Engineer: The target is a DinB-like domain-containing protein from Bacillus: MKKQDLIEHNESISEWVLSLEEAGDEAWLAPTAEGKWPPAAIVSHMLFWDQYSLTERFPYFAEGAKLPGFPDFQKINDEAEAYALSGTAKEEILRRFAETRARIIQMLAGLEESDLDKEFFIGGNKLSAREYFIDFAEHDLHHKEQVEQFLNARSS

The starting design is a 67-residue minibinder: QRETMLAFLYRATDGIGDDEDAIEATLDEVEERFGEVAEWNVELLASHQDGPALEAAKRLLAALRRR

A model of the two together, with the target as the first chain:
């Protein structure tokens, strides 16, 4: 994926998340399956990981950099779930997601194509900035499909 | 095959359960199709899963670390 493809992907995900304004409040908080996250928790999860990337990863991407290994993802996920289920308004979650993703898009727009080819280490794993964004793009599509399949099954 | 490694791992963990032979076979298949699997790929997978798929992803990570 070129820089422009990554920008377009991130714009598309932000537009999709904002479109969830149209989802009813009951569906927003209903588990997608027994014991699974509701759409509210899924979007909050995506938001918290975007915030983690903005604060703990993107500022430190540099050729040959050695970044800390993978975080305690269960702690991040538990905090994101608690935030979504604590009475936080849908509109607030959607707004914060869009604001946070806009910062990622702005950062991408400020990069040169060659900046995406910078290689670094996260723990013992070598990867490029491009690979980092591609991997998160795949996770965006996974969660989009998960939420859309659930919402489509409830509506006709 | 146009399927990515992560897309395959999402699909593979969606029904694998706790069958250790199936876990090892999944790692063998992903290495055969996509090359060496990094812990990053499986940690990222696990971080975005819940329910039974999370448990499968954790077992996959444990199996990878034993190799």
């Amino acid at each position: 994926m070129k820089k422009q493809d990554l920008i377009e992907h991130n714009e598309s995900i932000s537009e999709w998340v904002l479109s969830l304004e149209e989802a009813g409040d009951e569906a927003w908080l209903a588990p997608t399956a027994e014991g699974k996250w509701p759409p509210a928790a899924i979007v909050s999860h995506m938001l918290f990981w975007d915030q983690y990337s903005l604060t703990e990863r993107f500022p430190y991407f540099a050729e040959g950099a050695k970044l800390p290994g993978f975080p305690d993802f269960q702690k991040i996920n538990d905090e994101a779930e608690a935030y979504a289920l604590s009475g936080t308004a849908k509109e607030e979650i959607l707004r914060r997601f869009a604001e946070t993703r806009a910062r990622i898009i702005q950062m991408l727009a400020g990069l040169e194509e060659s900046d995406l080819d910078k290689e670094f280490f996260i723990g013992g794993n070598k990867l490029s900035a491009r690979e980092y964004f591609i991997d998160f793009a795949e996770h965006d599509l996974h969660h989009k499909e998960q939420v859309e399949q659930f919402l489509n099954a409830r509506s006709s | 095959q146009r399927e990515t490694m992560l897309a395959f791992l999402y699909r593979a963990t969606d029904g694998i359960g706790d069958d250790e032979d199936a876990i090892e076979a999944t790692l063998d298949e992903v290495e055969e199709r996509f090359g060496e699997v990094a812990e990053w790929n499986v940690e990222l997978l696990a971080s975005h899963q819940d329910g039974p798929a999370l448990e499968a992803a954790k077992r996959l990570l444990a199996a990878l670390r034993r190799r």

What does the site look like?

Analyst: The target offers aromatic residues (W49, F70, F73), histidines (H45, H139, H142, H143), acids (E131, D135, E138) and a loop bearing K36 and W37. The binder meets them mainly with helix 3, the loop after it and helix 1. All structures and binding outcomes here come from computer models rather than measurements.

Engineer: With the starting design as the reference, the first step is W40P/E43P. What happens?

Analyst: The pair is predicted to impair binding. In the reference, both helix 3 residues touch target F70, and W40 also hydrogen-bonds to target N125 and D135. The mutant cannot be placed reliably. Prolines probably disturb the helix, besides removing those side chains.

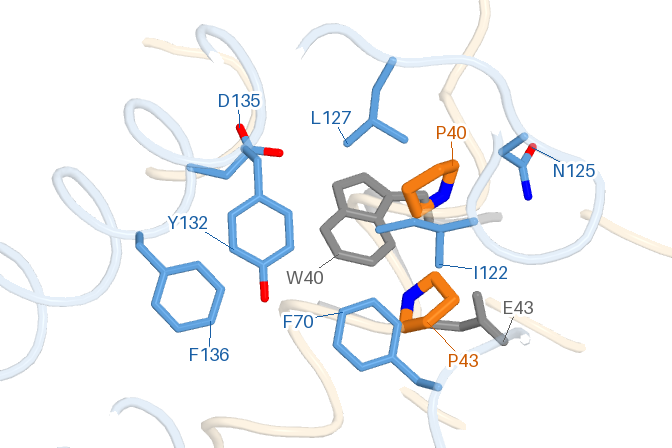
W40P/E43P near target F70, N125 and D135, with old side chains gray, new ones orange and target residues blue. In every panel, a dashed line is a polar contact in that particular model; the text follows the consensus of the predictions, so the two can differ.

Engineer: What about L44H/D50L?

Analyst: Predicted affinity decreases sharply. Binder L44 normally rests against target F70, D135, F136 and H139, while the loop residue D50 forms a salt bridge with target K36 and hydrogen-bonds to the W37 backbone. With no dependable model of the mutant, this step cannot separate the two mutations.

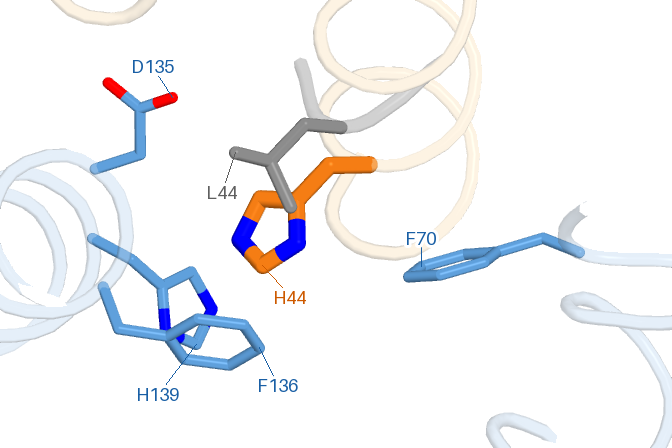
L44H beside target F70, D135, F136 and H139.

Engineer: And H48Y/D50R?

Analyst: The calculation disfavors it, and its position is again uncertain. Binder H48, in helix 3, normally hydrogen-bonds to target H45 and H143. Tyrosine may be too large there, and arginine may repel target K36.

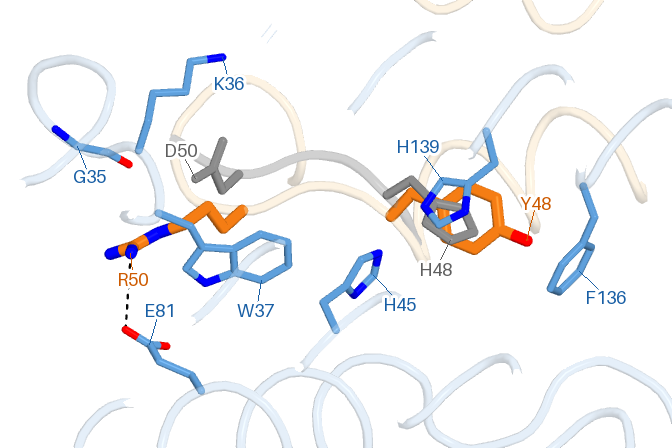
H48Y/D50R with target K36, W37, H45 and H139.

Engineer: How does L44W fare?

Analyst: Predicted affinity hardly moves. Tryptophan keeps leucine's partners and reaches target Y132. Hydrogen bonds appear elsewhere, but binder A46 and L54 leave target F73. There seems to be room for bulk, without a net reward.

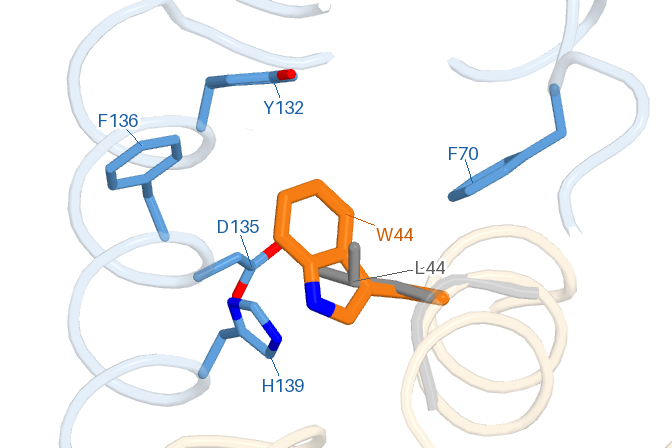
L44W among target F70, Y132, D135, F136 and H139.

Engineer: What does L44H do alone?

Analyst: It makes little difference to predicted binding. Histidine loses target H139 but still covers F70, D135 and F136. That suggests the earlier L44H/D50L penalty comes from D50L or from the combination.

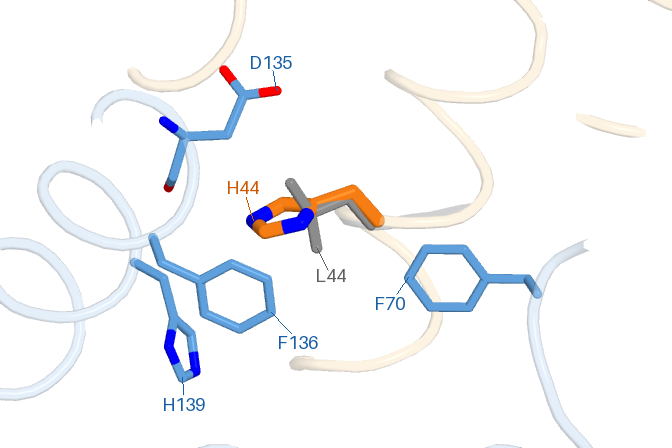
L44H with target F70, D135, F136 and H139.

Engineer: Next is K58E, in helix 4.

Analyst: The calculation is indifferent. Lysine only grazes target Q74, and glutamate finds no lasting partner, so the charge probably matters little this far out.

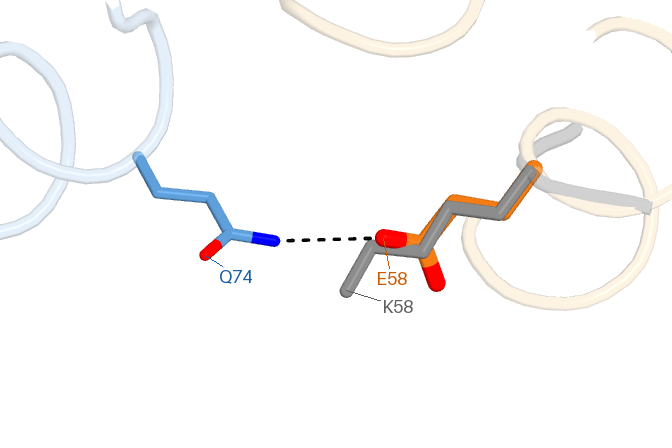
K58E near target Q74.

Engineer: What about D50E?

Analyst: Predicted binding stays about level. Glutamate gives up the salt bridge and backbone hydrogen bond to target K36, but still touches it and adds a hydrogen bond to target W37. One set of polar contacts appears to substitute for another.

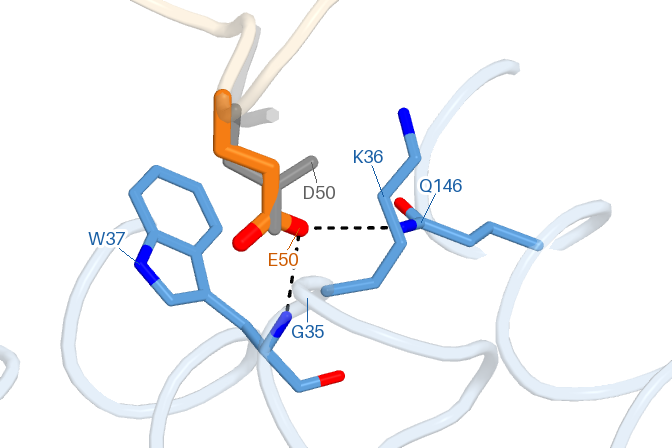
D50E beside target K36 and W37.

Engineer: And Q49E, in the same loop?

Analyst: No real change in affinity is predicted. Glutamine only brushes target W37 and H142, whereas glutamate hydrogen-bonds to H142. That bond may be too exposed to add much, and binder L54 loses target F73.

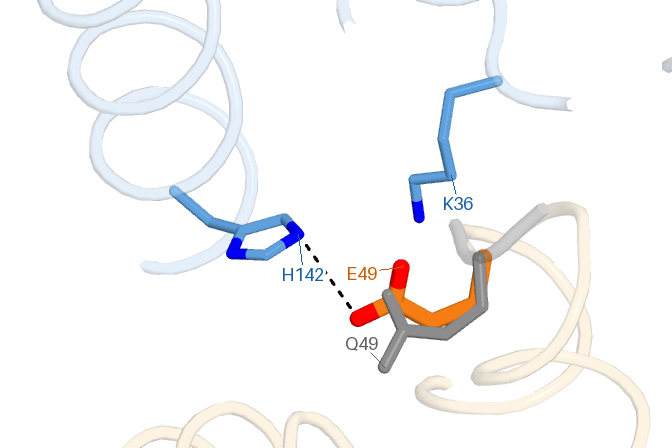
Q49E with target K36 and H142.

Engineer: How about L6M/D50E?

Analyst: The calculation rates it about even with the reference. In helix 1, methionine keeps leucine's contact with target E138 but drops D135. Binder E50 engages target K36 and W37 as it does alone.

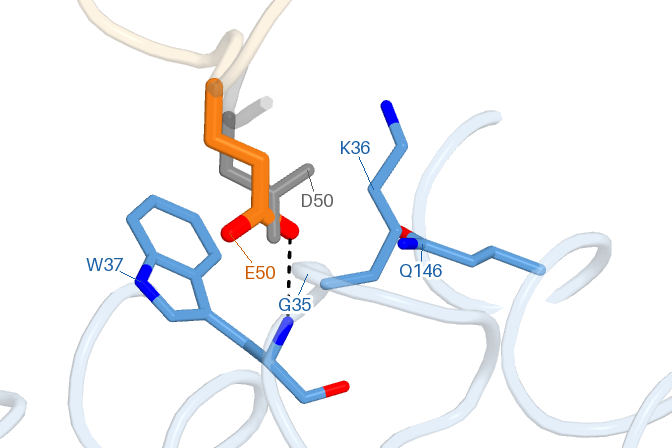
D50E near target G35, K36 and W37.

Engineer: What does A53D do?

Analyst: It is predicted to improve binding greatly, and it becomes the reference. Alanine, in helix 4, has no consistent partner, while aspartate forms a salt bridge with target K36, alongside binder D50. Hydrogen bonds also appear from binder N41 to target D135 and from the binder's H48 backbone to target H143. Both arise with L44W to no benefit, so the new charge pair is the likelier cause.

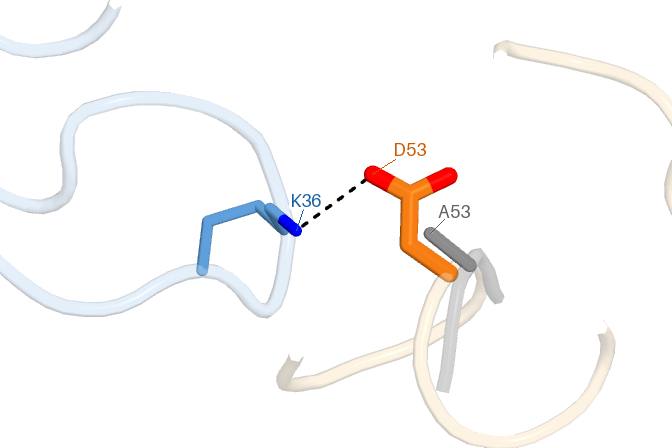
A53D next to target K36.

Engineer: On that reference, what about Q49K?

Analyst: Predicted affinity decreases. Like glutamine, lysine barely reaches the target, although the backbone bond from binder H48 to target H143 disappears. The contacts explain little, but a positive charge near target K36 may be unwelcome.

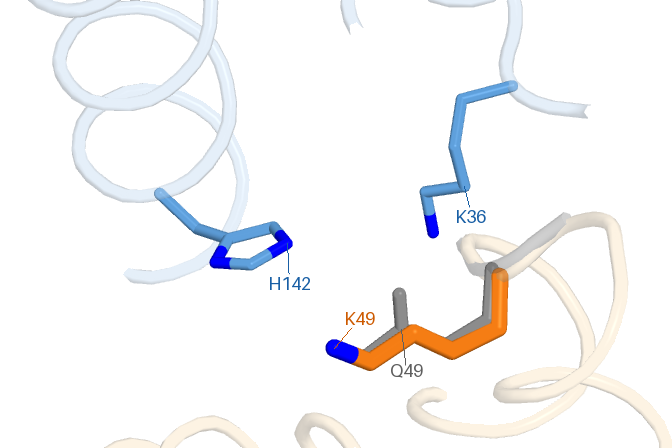
Q49K near target K36 and H142.

Engineer: And Y10L/D53F?

Analyst: This pair is strongly disfavored by the calculation. In helix 1, leucine keeps tyrosine's contact with target H142 but loses H139. Phenylalanine lies against target K36 without a salt bridge. Either loss could contribute.

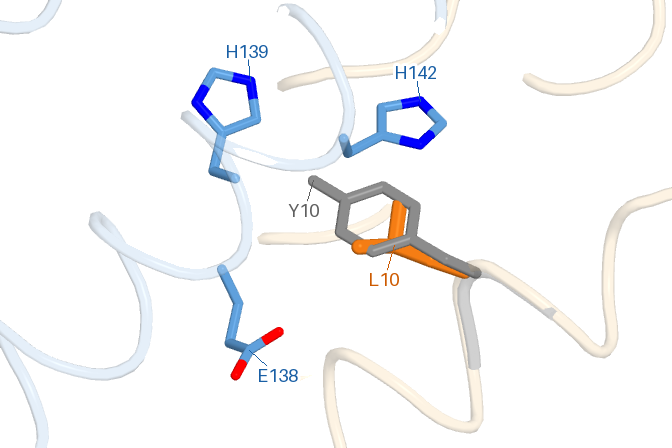
Y10L with target E138, H139 and H142.

Engineer: What happens with L44M/D53Y?

Analyst: A large drop in affinity is predicted. Methionine keeps leucine's partners, but tyrosine trades the salt bridge to target K36 for simple contact, and binder D50 loses its backbone bond to that lysine. Suspicion falls on D53Y, though it is not isolated.

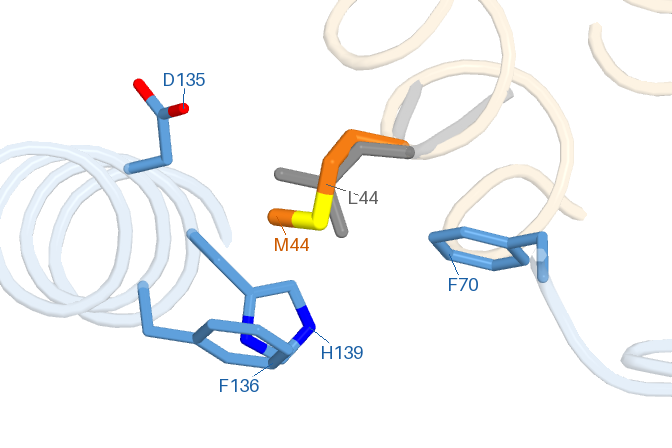
L44M beside target F70, D135 and F136.

Engineer: Then L44F/Q49M?

Analyst: It is predicted to impair binding severely. Phenylalanine adds target H139 to leucine's contacts, and methionine, like glutamine, stays peripheral. Meanwhile binder Y10 loses H139, and binder N41 and H48 lose bonds to target D135 and H143. The ring might displace Y10, but tryptophan is tolerated in the starting design, so size alone is a weak explanation.

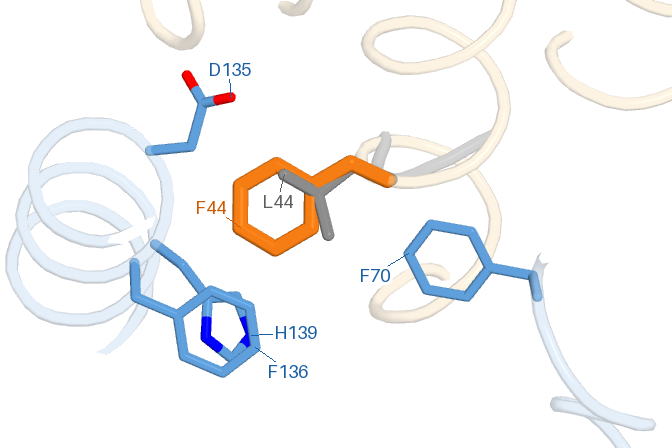
L44F among target F70, D135, F136 and H139.

Engineer: What about N41K/S47A, both in helix 3?

Analyst: The calculation favors it strongly, and both mutations join D53 in the reference. Asparagine's hydrogen bond to target D135 gives way to lysine's salt bridges with E131 and D135. Alanine loses serine's contacts with target W49 and F70, but keeps F73 and the backbone bond to N77. Binder W40 shifts from target I122 toward E131. Charge pairing is a plausible reason, though a helix-friendly alanine beside an aromatic ring could also help.

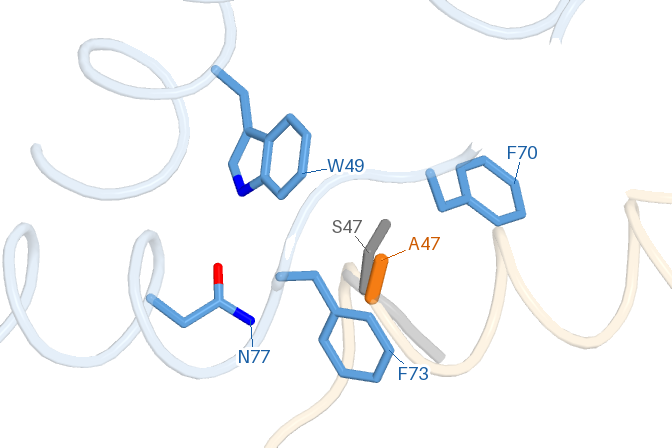
S47A with target W49, F70, F73 and N77.

Engineer: How does L6I/H48F compare with that?

Analyst: It lowers predicted affinity. Isoleucine touches target E138 where leucine touches D135. Phenylalanine keeps contact with target W49 and H139 and adds F136, but cannot make histidine's hydrogen bonds to H45 and H139. Those bonds may be what is missed, although L6I could share the cost.

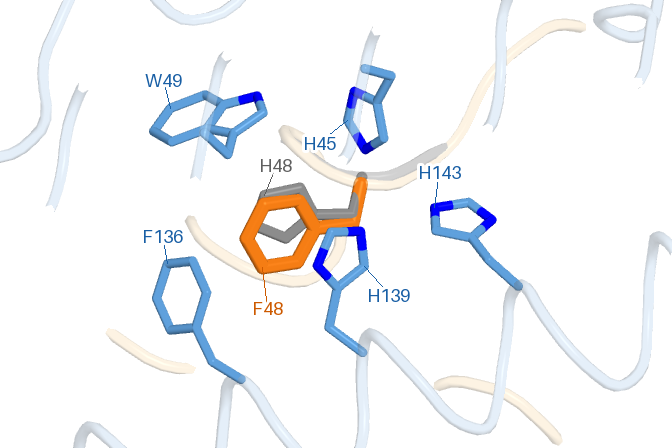
H48F among target H45, W49, F136 and H139.

Engineer: And L44N?

Analyst: Predicted affinity falls steeply. Leucine touches target F70 and D135, while asparagine reaches only F70. Binder L6 also loses D135, and binder H48 loses target W49. Since histidine and tryptophan are tolerated in the starting design, asparagine probably offers too little surface to fill this space.

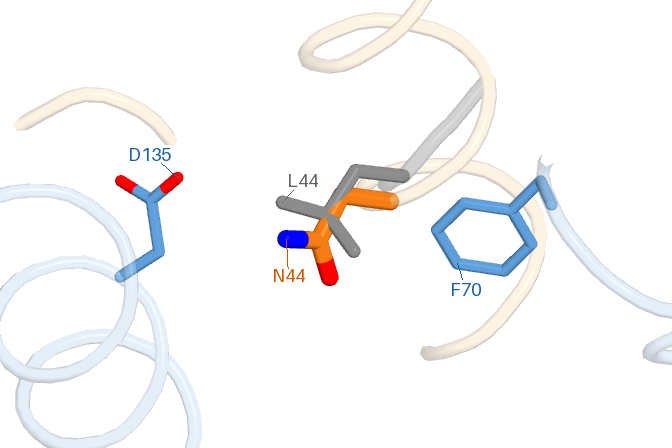
L44N beside target F70 and D135.

Engineer: Which design is best overall?

Analyst: The one carrying N41K/S47A/A53D, which has a confidently modeled interface and is predicted to bind far better than the start: QRETMLAFLYRATDGIGDDEDAIEATLDEVEERFGEVAEWKVELLAAHQDGPDLEAAKRLLAALRRR

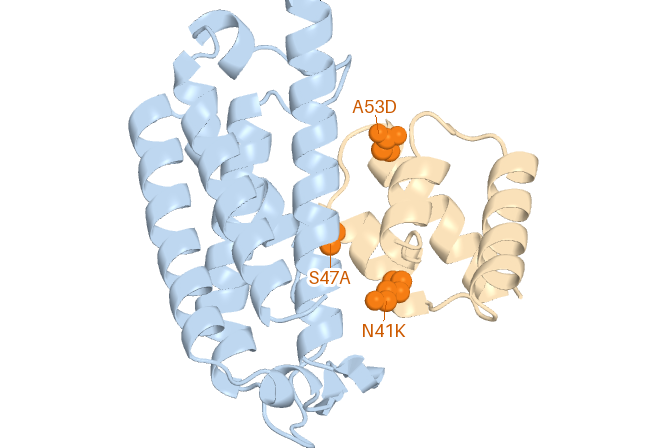
The final complex, with the target pale blue, the binder pale orange and side chains that differ from the start as orange spheres.

Engineer: So what does this target want from a binder?

Analyst: The predictions favor complementary charges on both sides of an aromatic patch. Target K36 suits acids: aspartate at binder position 53, the clearest single gain, and aspartate or, in the starting design, glutamate at 50. Target E131 and D135 pair with lysine at 41, a gain shared with alanine at 47 against target F73.

Between these, the favored binder keeps W40 and a sizable residue such as L44 against target F70, with hydrogen-bonding H48 and aromatic Y10 among the target's histidines. The calculation disfavors asparagine at binder position 44 and lysine at 49. Prolines in helix 3, aromatics at 53, leucine or arginine at 50, and tyrosine or phenylalanine at 48 also look best avoided, though that evidence comes only from paired mutations.